# Nanobody recognition of a GIY-YIG domain-containing protein

The target was a GIY-YIG domain-containing protein from the Patescibacteria group: MYFVYFLQSLKNNKVYIGSTEKLPEIRLKEHNEGTNKFTRNNRPLKLVYFEKYFCKQDSTAREKFYKSGFGKMIKKIIIQTINNNAQFQPKADRPMAEVRVLH

The starting binder was a nanobody of 123 residues: QVQLVESGGGLVQAGGSLRLSCAASGATSIIDWMTWFRQAPGKEREFVAAVDTRDDDTTYLPSVKGRFTISRDNAKNTVYLQMSSLKPEDTAVYYCGGISLNLGGGSPPSIYWGQGTQVTVSS

A model of the two together, with the target as the first chain:
């Protein structure tokens, strides 16, 4: 399994986009330990969103999409929807890897 | 499965107003956000405005905030863009978009586009 994930800095609200083969929660912990030079100075971070893919090529292409001009607007809408839907809660019939709101 | 049809574009003088409409049909219950994007000649398509179909929350491109208003008529599956204080730099093809976020469904977001409507603002 491959994931595309969004981390948001609690310090400055900057959003980091990455991909990983690990569970996004495990990857978040590694970022907050300071092992990634791109997020080290923006700690602490929270996991705000992720998507699941079955192959690496799809997750890599999706990460690149979110870094494009058009993809950045879609990312903004996703984050605004998550922030606006404070009542969104995971349901028991939803896989944990598909839940994107972590408050 | 979702069809979007824009209308209301045209020629207007600077300082004038236009109201764009976007009628949605088909499987519209899957649409989480209705949006307007625009594309000027030689430029990339840029976000203009969006409305959340569940709670009517809105967001705007900073350069249009206070001049443009996005709104929705739930009964007609129609979204509007009221444009006021138009400037020559607002000249573009305006596209209606429907965004399905697919949150909790395991699929990435999908976007449905209309064909676009031309807005031309003369000085």
């Amino acid at each position: 399994m491959y994931f595309v994930y969004f981390l948001q800095s609690l310090k400055n609200n900057k959003v980091y986009i990455g991909s990983t083969e690990k569970l996004p929660e495990i990857r978040l912990k590694e970022h907050n330990e300071g092992t990634n030079k791109f997020t080290r100075n923006n700690r602490p971070l929270k996991l705000v969103y992720f998507e699941k893919y079955f192959c690496k090529q799809d997750s890599t292409a999706r990460e690149k999409f979110y870094k494009s001009g058009f993809g950045k607007m879609i990312k903004k809408i996703i984050i605004q929807t998550i922030n606006n839907n404070a009542q969104f809660q995971p349901k028991a019939d939803r896989p944990m890897a598909e839940v994107r709101v972590l408050h | 499965q979702v069809q979007l049809v824009e209308s209301g574009g045209g020629l207007v003088q600077a300082g004038g107003s236009l109201r764009l409409s976007c009628a949605a049909s088909g499987a519209t219950s899957i649409i989480d956000w209705m949006t307007w994007f625009r594309q000027a000649p030689g430029k990339e398509r840029e976000f203009v405005a969006a409305v959340d179909t569940r709670d009517d929350d809105t967001t705007y491109l900073p350069s249009v905030k206070g001049r443009f208003t996005i709104s929705r008529d739930n009964a007609k599956n129609t979204v509007y863009l009221q444009m006021s204080s138009l400037k020559p730099e607002d000249t573009a093809v305006y596209y209606c978009g429907g965004i399905s976020l697919n949150l909790g469904g395991g699929s990435p977001p999908s976007i449905y586009w209309g064909q676009g409507t031309q807005v031309t603002v003369s000085s």

The site comprised a largely hydrophobic helical surface (target F70, M73, I74, I77, I78 and T81), a strand from Y49 to Y53, and the loop leading to the C-terminus. Initially, binder framework residues F37, F47 and W113 covered target F70 and M73. In CDR1, binder W33 lay against target I77 and hydrogen-bonded to T81, while CDR2 added polar contacts and CDR3 reached both helix and strand.

Residues are numbered sequentially along each chain, without an antibody numbering scheme. All structures and effects on binding were computational predictions, not measurements. Each design was made from the best so far, the incumbent, and compared with it.

## 1. Positions 33, 54 and 57

Mutating W to S at position 33, R to S at 54 and D to Y at 57 seemed to weaken predicted binding greatly. No reliable pose emerged. Losing the W33 ring or the hydrogen bond from binder D57 to target N84 could have been responsible, but the mutations were not separated.

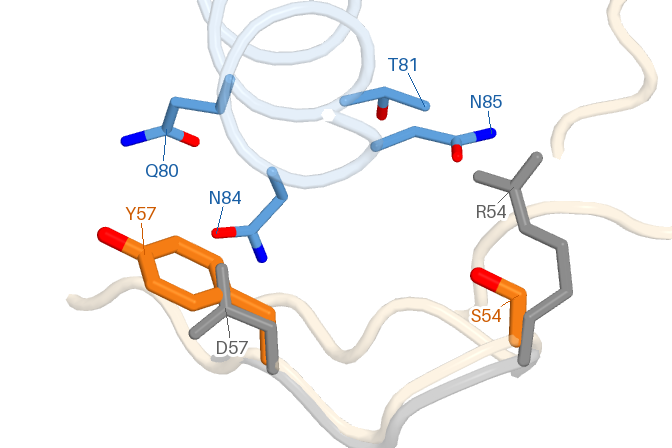
Mutations at 54 and 57 overlaid on the earlier pose near target Q80, T81 and N84, with old side chains gray, new ones orange and target residues blue. Only one of the repeated predictions is pictured each time, with dashes for its possible hydrogen bonds; the discussion ignores those that don't recur across predictions.

## 2. Position 100

The next design, S to R at position 100, had stronger predicted binding and became the incumbent. Neither side chain touched the target consistently, and binder T59 and P109 lost contacts with target Q80 and I74, respectively. The contacts did not explain the gain.

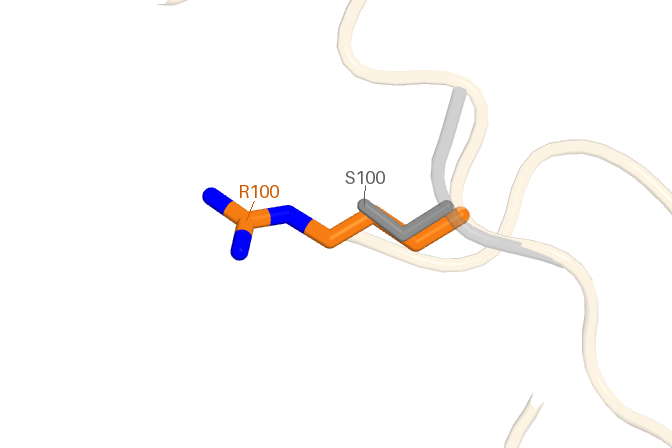
S to R at position 100, with no target residue close enough to draw.

## 3. Positions 103 and 105

Set against the incumbent, L to V at position 103 with G to A at 105 was predicted to be far inferior. Binder L103 had nestled among target Y49, F88 and M96, whereas G105 only grazed M96. Valine may have been too short for this hydrophobic cluster, or alanine may have restricted the loop; the complex was too uncertain to tell.

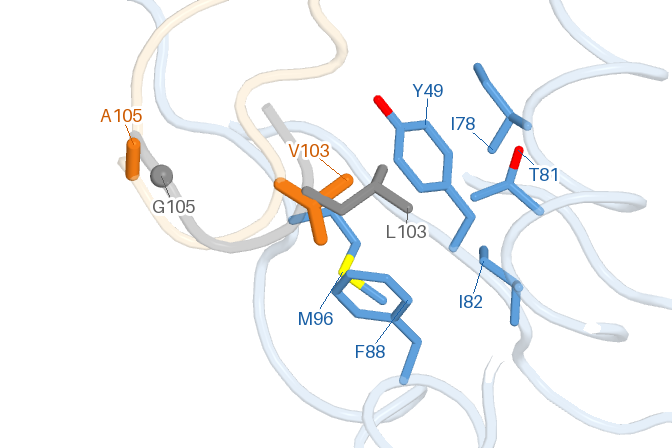
Mutations at 103 and 105 overlaid on the earlier pose near target Y49, F88 and M96.

## 4. Positions 54, 105 and 107

With R to K at position 54, G to R at 105 and S to A at 107, the binder's modelled hold was essentially unchanged, and the incumbent stayed. All three original residues had met the target only marginally, so there was probably little to lose.

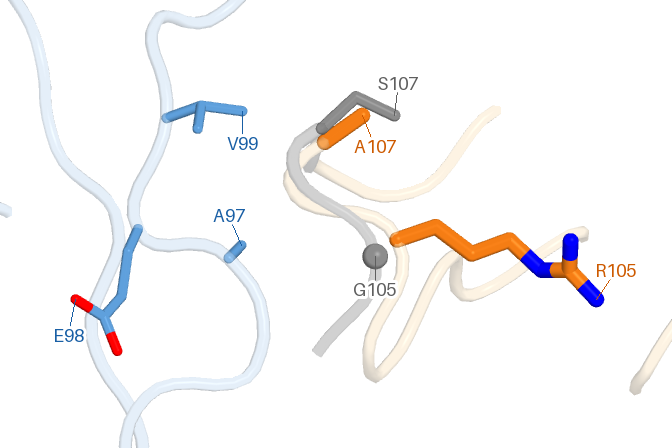
Mutations at 105 and 107 beside target A97, E98 and V99.

## 5. Position 101

The consequence of L to T at position 101 was much weaker predicted binding, without a dependable pose. The leucine had rested on target I77, I78 and T81. Shorter and more polar, threonine presumably covered this nonpolar surface poorly.

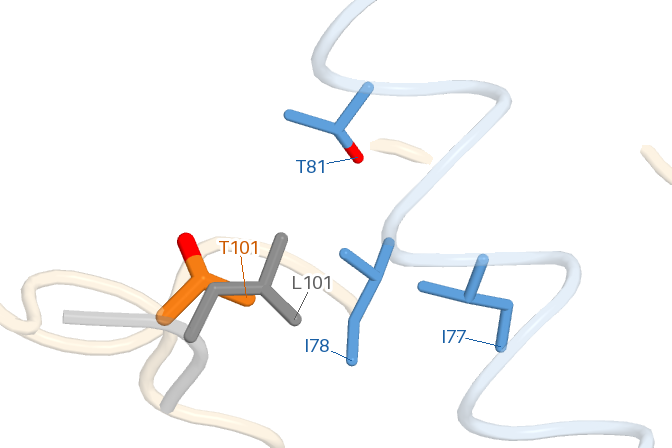
L to T at position 101 overlaid on the earlier pose near target I77, I78 and T81.

## 6. Position 109

When P to Q at position 109 was evaluated, computed binding fell far below the incumbent's. Proline had packed against target I78, with its backbone hydrogen-bonded to target R62. The mutant could not be placed reliably, perhaps because glutamine supplied neither a compact nonpolar contact nor a constrained backbone.

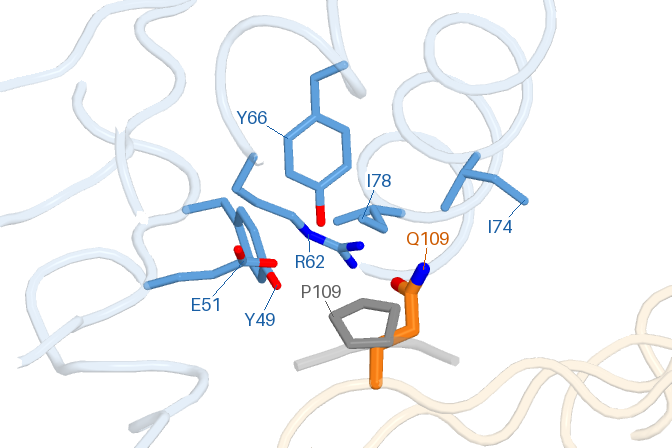
P to Q at position 109 overlaid on the earlier pose near target R62, I74 and I78.

## 7. Position 110

The design with S to T at position 110 appeared in the prediction to bind more strongly, and it was carried forward. Neither residue made a persistent target contact. However, binder G104 lost a backbone hydrogen bond to target M96, and binder G106 gained one to the backbone of target K52. The β-branched threonine may have acted indirectly, favoring a CDR3 shape that paired with the strand.

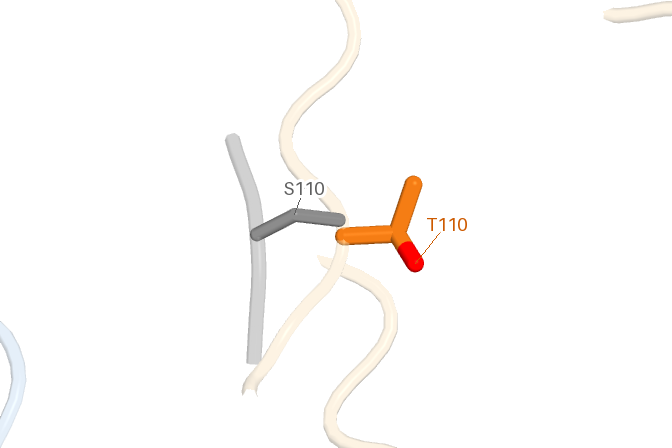
S to T at position 110, with no target residue within drawing range.

## 8. Position 109

The design assessed next, P to L at position 109, had much weaker predicted binding. No credible pose replaced the one in which proline met target I78. Since both polar and hydrophobic replacements fared badly, proline's shape or rigidity probably mattered more than hydrophobicity alone.

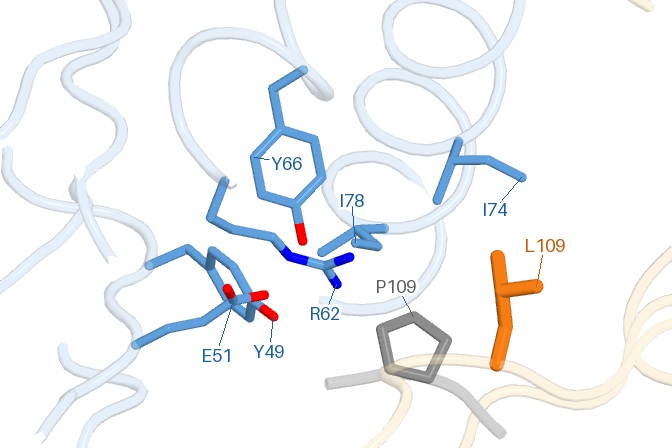
P to L at position 109 near target Y49, R62, I74 and I78.

## 9. Positions 52 and 54

Compared with the incumbent, D to F at position 52 with R to G at 54 gave superior predicted binding, and both were kept. Aspartate had only skirted target T81 and N84, whereas phenylalanine packed against V101 and H103 in the target's tail. Binder position 54 exchanged a glancing contact with target T81 for one with H103.

Nearby, binder D32 gained a salt bridge to target R100 and packing against V101, and the backbone of binder I30 hydrogen-bonded to the same arginine. The aromatic ring and the space vacated at 54 may together have accommodated the tail.

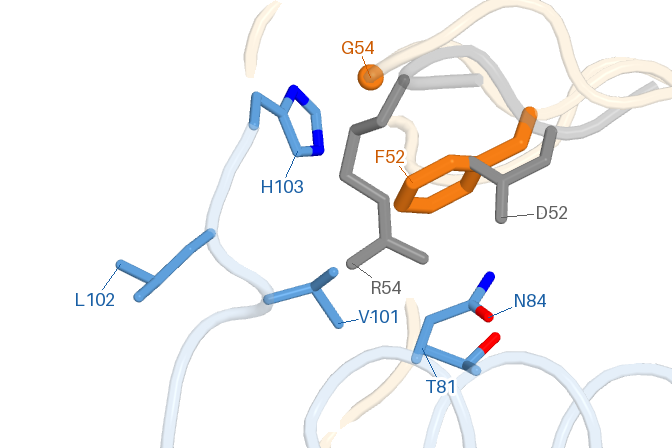
Mutations at 52 and 54 near target T81, N84, V101 and H103.

## 10. Position 107

With S to R at position 107, the predicted hold loosened sharply. Like serine, arginine only brushed target Y49 and E51, but the pose moved and CDR1 lost its contacts with target R100 and V101. That disruption of the tail was a plausible cause.

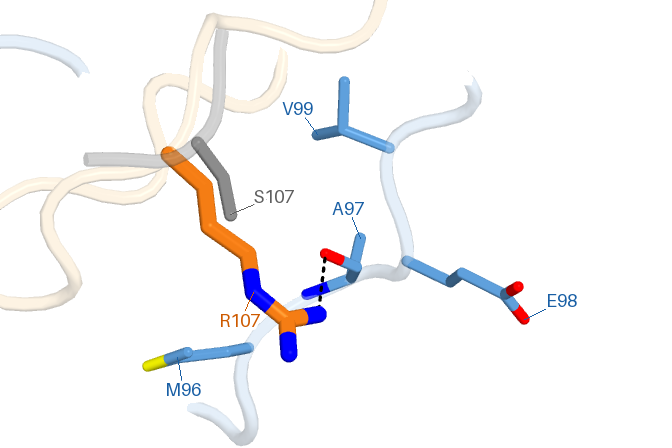
S to R at position 107 near target M96 to V99, with the old binder overlaid on the new pose.

## 11. Positions 105 and 106

Mutating G to L at position 105 and G to S at 106 resulted in greatly weakened predicted binding. The backbone at 106 switched partners from target K52 to E98, while the leucine stayed peripheral. The binder shifted, and CDR1 lost its contacts with target R100 and V101. Because position 105 had tolerated arginine in design 4, suspicion fell on 106, although it was never mutated alone.

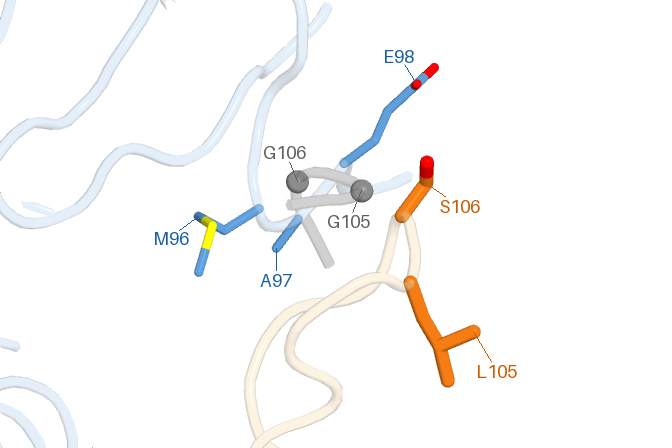
Mutations at 105 and 106 near target M96, A97 and E98, with the old binder overlaid on the new pose.

## 12. Position 104

On evaluation, G to T at position 104 gave far weaker computed binding. Glycine had lightly touched target F50, F88 and M96. Threonine packed against F88, but CDR1 lost contacts with target R100, V101 and H103, suggesting that added bulk here unsettled the tail.

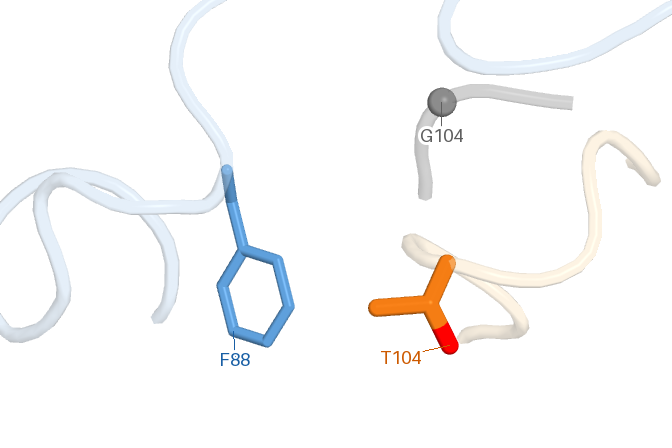
G to T at position 104 beside target F88, with the old binder overlaid on the new pose.

## 13. Positions 105 and 107

G to T at position 105 with S to L at 107 seemed to reduce predicted binding. Threonine lost glycine's faint contacts with target K52, M96 and A97, and leucine engaged no better than serine. New packing on target T81 elsewhere apparently did not offset the loss of CDR1 contacts with the tail.

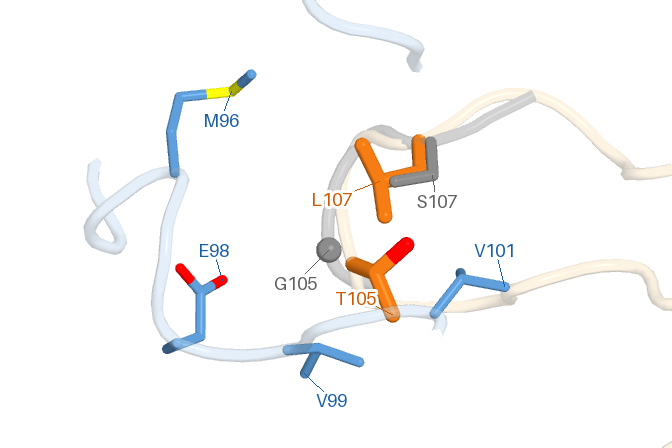
Mutations at 105 and 107 near target M96, E98, V99 and V101.

## 14. Positions 35, 103 and 105

This design combined T to V at position 35, L to G at 103 and G to S at 105, and its predicted binding was weaker. Binder L103 had packed among target Y49, I82 and F88 and paired with the backbone of V99; glycine merely grazed F88 in an altered pose. Contacts at 35 and 105 stayed marginal, making the missing leucine the likeliest, though unisolated, cause.

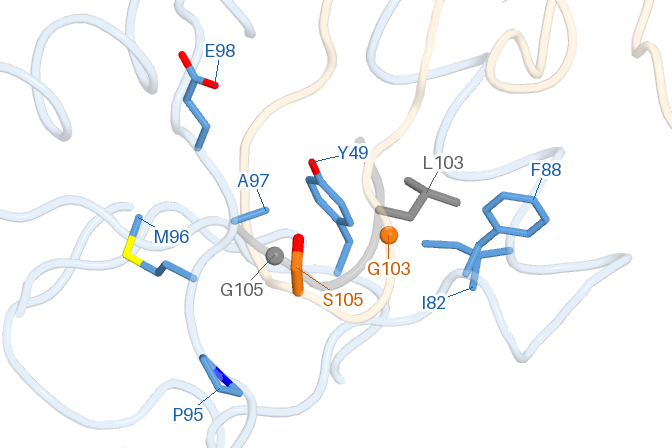
Mutations at 103 and 105 near target Y49, I82, F88 and M96.

## 15. Positions 55, 102 and 107

Set against the incumbent, D to N at position 55, N to H at 102 and S to R at 107 gave superior predicted binding, and all were retained. Histidine kept the packing against target E98 and added a hydrogen bond, while arginine formed a salt bridge to that glutamate. Binder N55 came into light contact with target N84, and binder R100 no longer sat close to the like-charged target R100.

Arginine at 107 had been harmful alone in design 10, so its effect apparently depended on the accompanying mutations. Histidine may have helped position the glutamate.

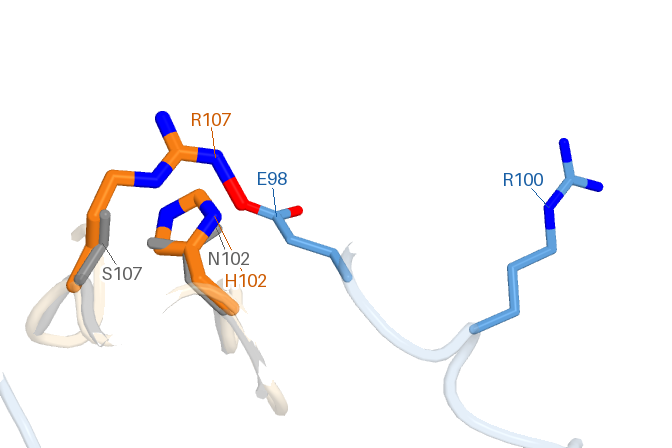
Mutations at 102 and 107 beside target E98 and R100.

## 16. Positions 50, 103 and 108

With A to M at position 50, L to M at 103 and P to A at 108, the modelled hold loosened. Binder M50 gained packing on target M73 and I77, and position 108 remained peripheral. The pose changed, however, and binder M103 lost leucine's hydrophobic contacts and its backbone bond to target V99. These losses may have outweighed the gain.

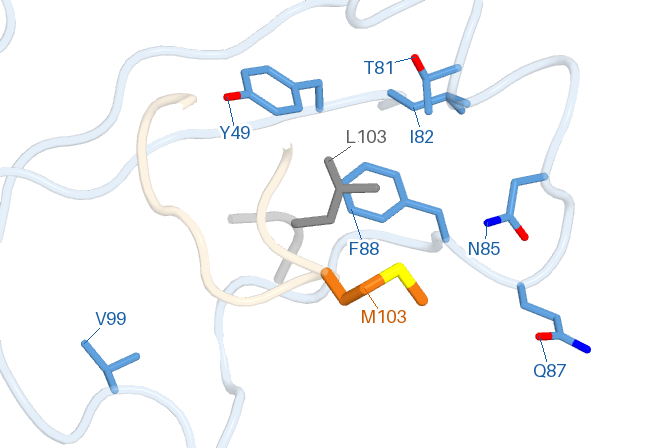
L to M at position 103 near target Y49, I82, F88 and V99.

## What the predictions favored

Design 15 was the best overall, with far stronger predicted binding than the start. It carried F52, G54, N55, R100, H102, R107 and T110.

Its sequence was: QVQLVESGGGLVQAGGSLRLSCAASGATSIIDWMTWFRQAPGKEREFVAAVFTGNDDTTYLPSVKGRFTISRDNAKNTVYLQMSSLKPEDTAVYYCGGIRLHLGGGRPPTIYWGQGTQVTVSS

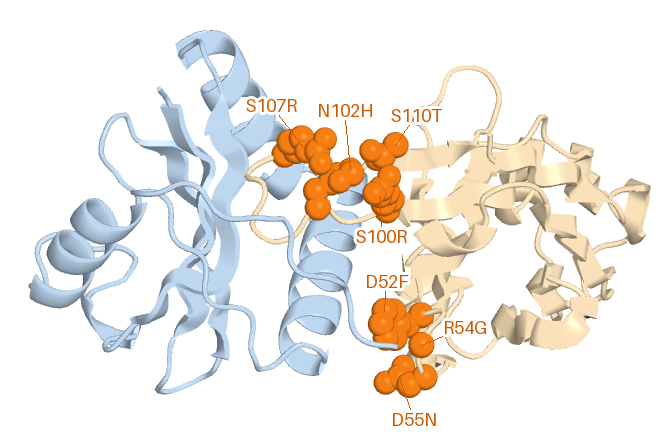
The final complex, with the target pale blue, the binder pale orange and side chains differing from the start as orange spheres.

The predictions favored nonpolar cover for the target's helical surface: aromatic binder residues at 33, 37 and 47, leucine at 101, proline at 109 and isoleucine at 111. Binder L103 linked target Y49, I82 and F88 with the tail. Of these positions, only 101 and 109 were tested singly.

The tail was best held by binder F52 and G54 together, alongside D32, and by a hydrogen-bonding H102 combined with a positive R107 at target E98. Arginine at binder position 100 and threonine at 110 helped without forming steady contacts when introduced.

The predictions disfavored a short polar residue at 101, replacement of P109, designs lacking L103 or the glycines at 104 and 106, and R107 introduced alone. New local packing generally did not pay when it came at the expense of CDR1's hold on the target's tail.